Minibinder mutations against a bacterial Suppressor of fused domain protein

The target was a bacterial Suppressor of fused domain protein.

Target sequence: MPTATDDNKQIAKYAAPILGINPSARRYWDDDRKNSIDVFSVDDPTHANIKFYGTIGVSDTPLKINNEPQSFRLELVSGADKKYSEAPNILSTCGFYITKDEWECRPGTVFKRMVEMYYPEKQMKHIYFTSPFPWQDKLKPLELETKKVVWLLAVPISDNELNYKMEKGDQALEELFEENEIDVFDLDRKSTI

Starting binder sequence: MSALAAFGDDLREALRNASRSPVRRLFLAAAGPPNPKVDDRDPKTDPKSRNYKKQKVEPIPFP

Predicted structure:
């Protein structure tokens, strides 16, 4: 069984204990089985049914913004009730669009249909990326010898929330989230609008 | 299940000041403001888009 690289071990050892306890990991192979992304899973120690997830390996690829490789690279985090068995797969799919399709990803970016792909019946359809504010003081950028790794939080959003973001901007959407006290880890949450 | 209950009042304050987050400032310094013309990707309309829905998954030892 292949082992993680030294960078990937450092990423996992840094991020997993920040997010939770009882770490485990799964390898996700892309559609042609040439590339993989690992996703670790941890338990929320205060909510028995909540798991948090983090990617390992998105940062193997340069991050392009405005078609320019950046000096830092990404890993992604998310969370959901463990009953949503596809939640880590949503995260690895976002990862593959970054590493293989070179999709730009920054705070405020939306990857459309990422939730709909796995849960077509839900009101939550898309993934909106933002700062990892649940762990802001702990999940800081990680300086490795070879690269700098930055985390973004993947937040499920509805069509109406995407339209609101397009009309009023990222800050307005996040103010709407705060005003409605949304649960960013609930794939069945109600849309704010 | 409430994220707010799990993370306490300090995290609510962080959400209220999301535009001031260190991560957002890092991206602004590195790449400038977002470009709305290179916004929001959709796998249905991207001609290079691949379908990543069906992934093979295997457990691995935690690194």
């Amino acid at each position: 069984m292949p082992t993680a690289t030294d960078d990937n071990k450092q990423i996992a050892k840094y991020a997993a204990p920040i997010l939770g306890i009882n770490p485990s990991a799964r390898r996700y192979w892309d559609d042609d089985r040439k590339n993989s992304i690992d996703v670790f899973s941890v338990d929320d120690p205060t909510h028995a049914n909540i798991k948090f997830y983090g990617t390992i390996g998105v940062s193997d690829t340069p991050l392009k913004i405005n078609n320019e490789p950046q000096s830092f690279r990404l890993e992604l985090v998310s969370g959901a009730d463990k009953k949503y068995s596809e939640a880590p797969n949503i995260l690895s799919t976002c990862g593959f669009y970054i590493t293989k399709d070179e999709w730009e990803c920054r705070p405020g970016t939306v990857f459309k249909r990422m939730v709909e792909m796995y849960y077509p019946e839900k009101q939550m359809k898309h993934i909106y990326f933002t700062s990892p504010f649940p762990w802001q003081d702990k999940l800081k950028p990680l300086e490795l010898e070879t690269k700098k790794v930055v985390w973004l939080l993947a937040v499920p959003i509805s069509d109406n929330e995407l339209n609101y973001k397009m009309e009023k901007g990222d800050q307005a959407l996040e103010e709407l989230f705060e005003e409605n006290e949304i649960d960013v880890f609930d794939l069945d949450r109600k849309s704010t609008i | 299940m409430s994220a707010l209950a799990a993370f306490g009042d300090d995290l609510r304050e962080a959400l209220r000041n999301a535009s001031r987050s260190p991560v957002r400032r890092l991206f602004l310094a590195a790449a400038g403001p977002p470009n709305p013309k290179v916004d929001d990707r959709d796998p249905k309309t991207d001609p290079k888009s691949r379908n990543y829905k069906k992934q093979k998954v295997e457990p691995i030892p935690f690194p």

All structures here, and every gain, loss or lack of change, were computed rather than measured.

Mutant 1. S19N changed a serine in the binder's second helix that grazed target Q171. The mutant ranked about level with the starting design, which remained the baseline. The asparagine rested more fully against Q171, but this neutral contact apparently added little.

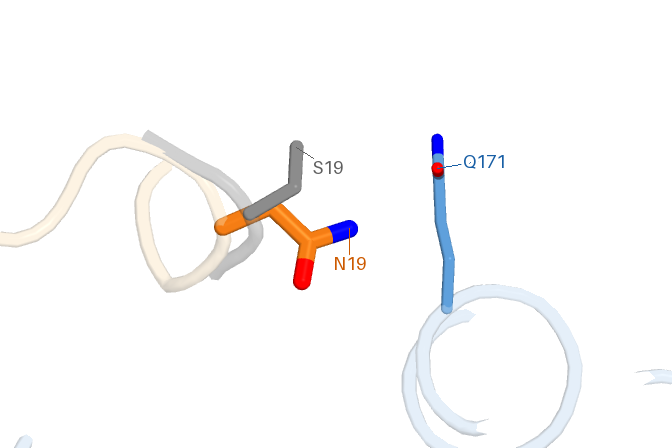
S19N beside target Q171, with the old side chain in gray, the new one in orange and target residues in blue. These views use one predicted model apiece and draw its polar contacts as dashes; the text follows the consensus of the predictions, so the two can differ.

Mutant 2. Q55W replaced a loop glutamine that lay against target Y28, W29 and F96 and hydrogen-bonded to S92 and T93. The modelled interaction got weaker. The tryptophan lost these partners and met target D31 instead, probably because its bulky ring could not fit where the slimmer amide had reached the two hydroxyl-bearing residues.

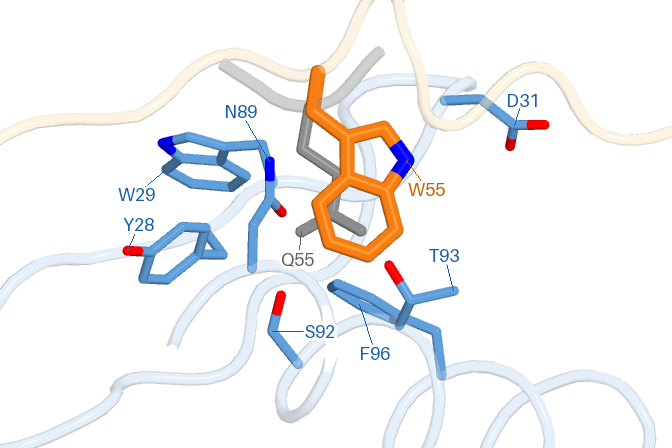
Q55W with target Y28, W29, D31, S92, T93 and F96.

Mutant 3. V38I enlarged a loop valine in marginal contact with target E104. Predicted affinity was essentially unchanged, and the baseline stood. The isoleucine only skimmed target N66 and E104, polar neighbours that presumably offered little to an extra methyl group.

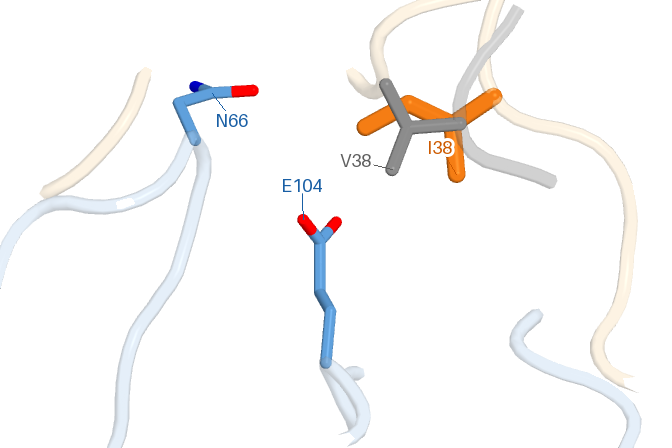
V38I near target N66 and E104.

Mutant 4. S19R put arginine in place of the helix 2 serine that grazed target Q171. Predicted affinity rose, and this mutant became the baseline. The arginine lay along target E174 and E175 and formed a salt bridge with E178, although elsewhere binder D40 lost its hold on target V110. Since asparagine had made no difference, the likely benefit was a positive charge with enough reach to meet this acidic helix.

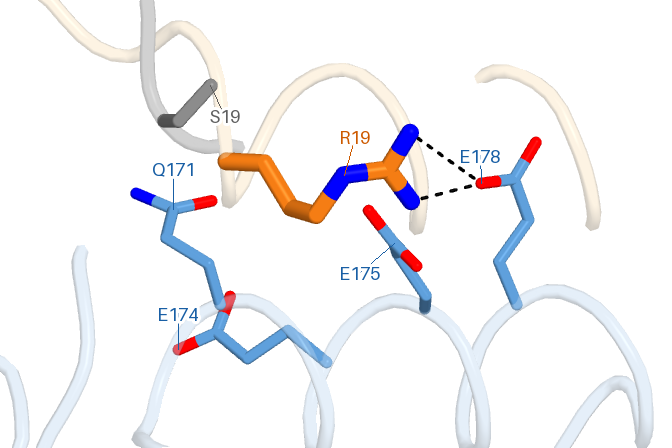
S19R with target Q171, E174, E175 and E178.

Mutant 5. S21K altered a loop serine that lightly brushed target S131. It ranked lower than the S19R baseline. The lysine found no lasting partner, and contacts were lost toward the binder's N-terminus, including A3 with target I50 and R12 with target E181. The first two helices may have shifted, but the local contacts did not explain the drop.

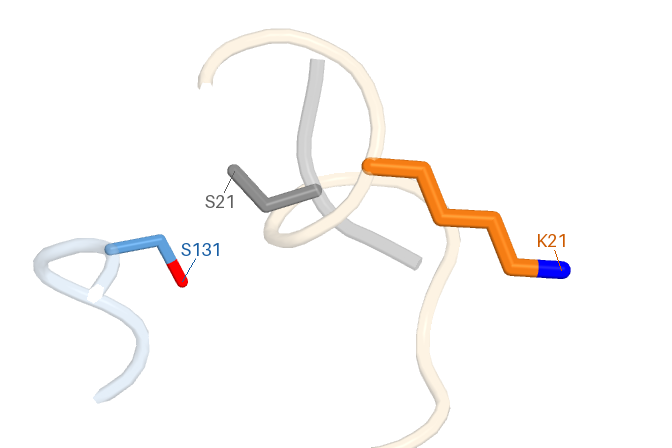
S21K near target S131.

Mutant 6. M1G removed the side chain of the binder's first residue, which had only fleeting contact with target H47 and D183. The ranking hardly moved, and methionine was retained. The glycine sat just as loosely near target I50 and D183, suggesting that this end residue contributed little.

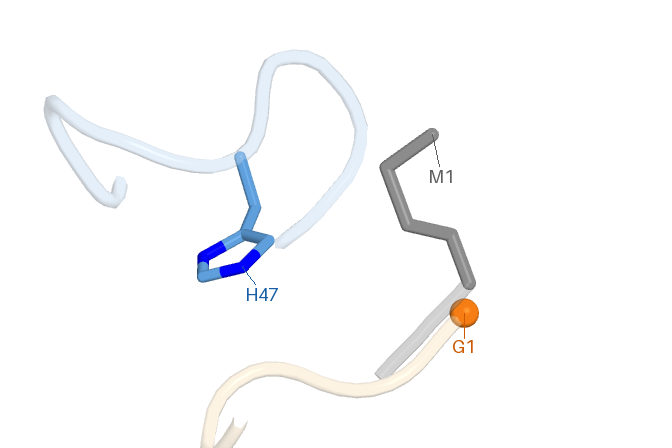
M1G near target H47.

Mutant 7. V38T added a hydroxyl at the loop valine, which in the current baseline rested against target E104. The modelled interaction stayed about as strong, so the mutation was not kept. The threonine hydrogen-bonded to E104, and nearby binder backbone paired with target V110. Such bonds may only have repaid the cost of displacing water.

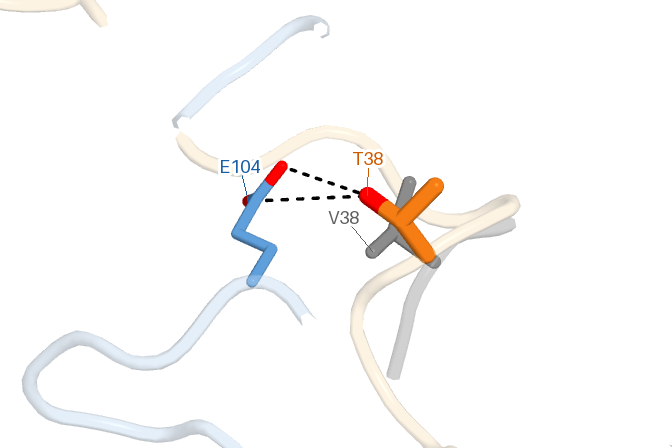
V38T beside target E104.

Mutant 8. F27V shrank a helix 3 phenylalanine nestled among target L63, I65, F72, R106, P107 and L152. Predicted affinity fell. The valine still met F72, R106 and P107 but no longer reached L63, I65 or L152, so it probably left a largely hydrophobic pocket underfilled.

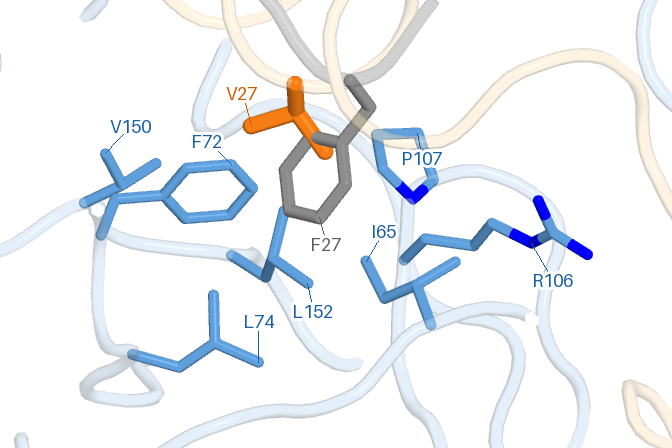
F27V among target I65, F72, L74, R106, P107, V150 and L152.

Mutant 9. V57T changed a valine in the binder's strand that leaned on target R26 and Y28. This mutant ranked alongside the baseline and did not replace it. The threonine kept the Y28 contact and hydrogen-bonded to target R26 and the backbone of R27. Both side chains are beta-branched and suit strands, which may explain the even trade.

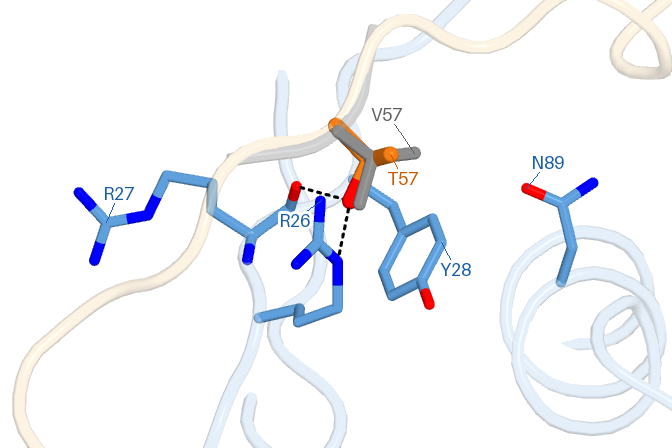
V57T with target R26, R27, Y28 and N89.

Mutant 10. P59W replaced a strand proline at the fringe of target A25 and R26. Predicted affinity held steady, and proline stayed. The tryptophan spread over target S24, A25 and R26, but perhaps remained too exposed for the broader contact to help.

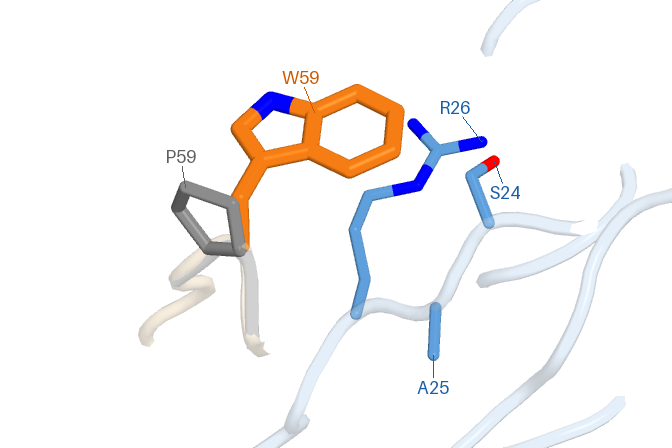
P59W with target S24, A25 and R26.

Mutant 11. G32Q gave a side chain to the glycine just after helix 3, whose backbone hydrogen-bonded to target R106. The modelled interaction became much weaker. That bond disappeared, the glutamine merely brushed target N66 and R106, and binder R19 lost contact with target E174. Glycine can adopt backbone angles that strain other residues, and the turn out of the helix may have depended on this.

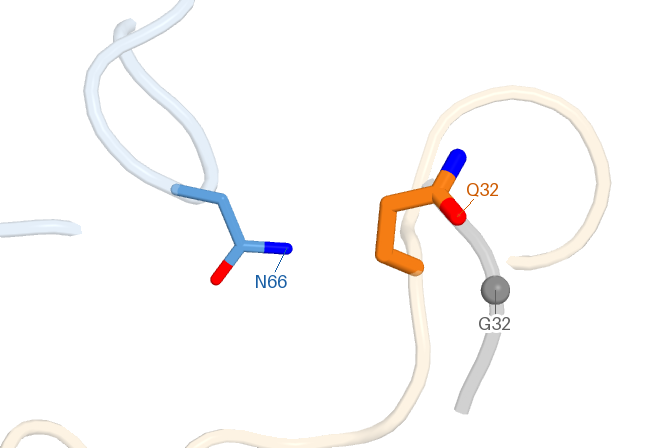
G32Q near target N66.

Mutant 12. F62L changed a phenylalanine near the binder's C-terminus that sat against target A12, A16, P23, S24 and F40. There was no appreciable change in rank, and the baseline was kept. The leucine retained only A12 and P23, suggesting that a smaller hydrophobic side chain was enough here.

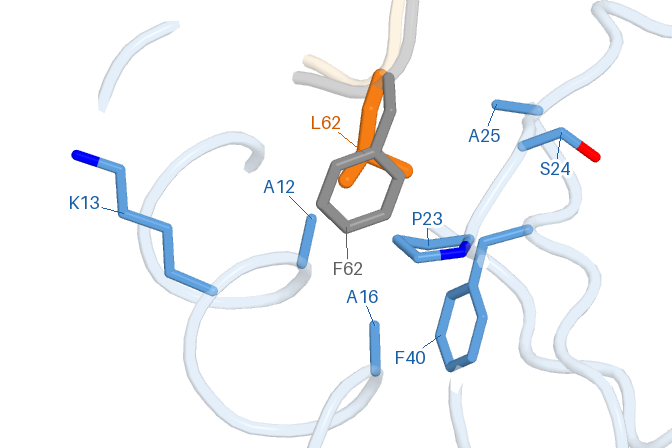
F62L among target A12, A16, P23, S24 and F40.

Mutant 13. R41D reversed the charge of a loop arginine that lay against target W103 and made a backbone hydrogen bond with K112. The mutant ranked lower. The aspartate had no stable target contact, and the loop rearranged: binder D42 lost target K112 and its salt bridge to R113, while binder T45 took over the backbone pairing with K112. Losing the long side chain against W103, or crowding more negative charge into an aspartate-rich stretch, could have displaced the loop.

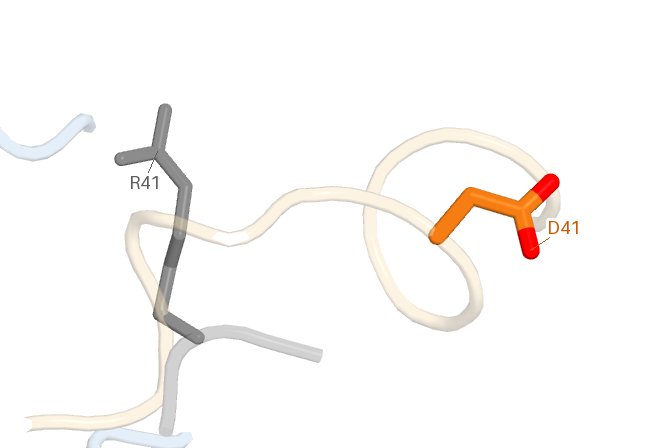
R41D, with the old binder laid onto the new pose and no target residue near enough to draw.

Mutant 14. D40N neutralized a loop aspartate that, in the S19R baseline, made only glancing contact with target K112 and M166. The modelled interaction got stronger, and D40N joined S19R in the baseline. The asparagine settled against target L162 and M166 and hydrogen-bonded to K165, while the backbone of binder D39 gained bonds to target V110 and K165. A neutral amide was probably easier than a carboxylate to bury beside those hydrophobic side chains.

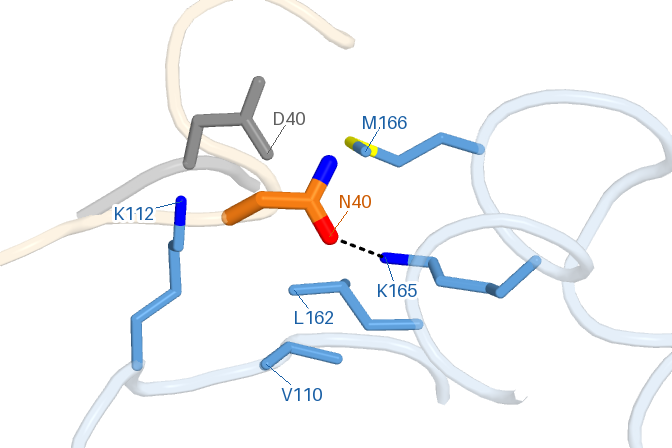
D40N with target V110, K112, L162, K165 and M166.

Mutant 15. A14L enlarged a helix 2 alanine that touched target F133. It ranked higher than the baseline and was carried forward. The leucine had the same partner, while binder L4 gained contact with F133 and binder F7 with target F52 and F185, which L4 gave up. The larger side chain likely covered more of the aromatic ring and may have helped seat the neighbouring helix.

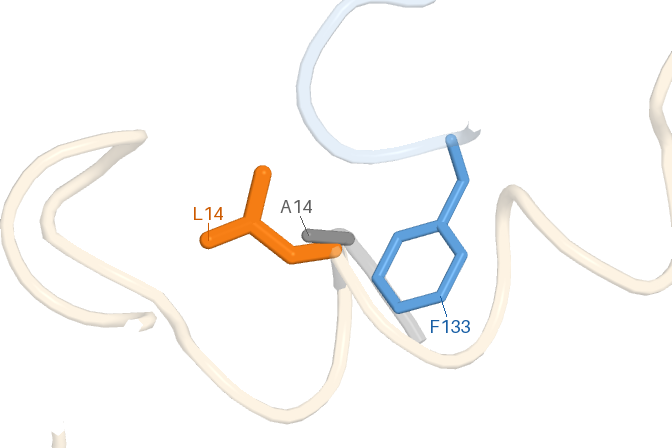
A14L beside target F133.

The best design combined A14L, S19R and D40N. It ranked far higher than the starting design, and its interface was predicted with confidence.

Final binder sequence: MSALAAFGDDLRELLRNARRSPVRRLFLAAAGPPNPKVDNRDPKTDPKSRNYKKQKVEPIPFP

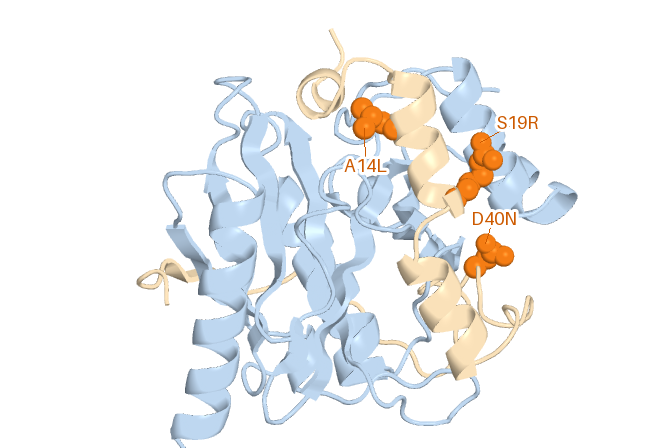
The whole final complex, with the target in pale blue, the binder in pale orange and the A14L, S19R and D40N side chains as orange spheres.

Along the binder's helices, the predictions favored a large hydrophobic residue at 27 for the pocket around target I65, F72 and L152, leucine over alanine at 14 against target F133, and a long, positive side chain at 19 facing target E174, E175 and E178. In the loops they favored glycine at 32, a neutral amide at 40 beside target L162 and M166, arginine at 41 against target W103, and glutamine at 55 within reach of target S92 and T93. Binder F7, R24, Y52 and I60 also made extensive modelled contacts, though no mutation tested them.

The substitutions tried at binder positions 1, 38, 57, 59 and 62 left predicted affinity about the same, even when they added contacts. The predictions argued against shrinking F27, putting a bulky ring at 55, an acid at 41 or lysine at 21, and most strongly against trading the glycine at 32 for glutamine.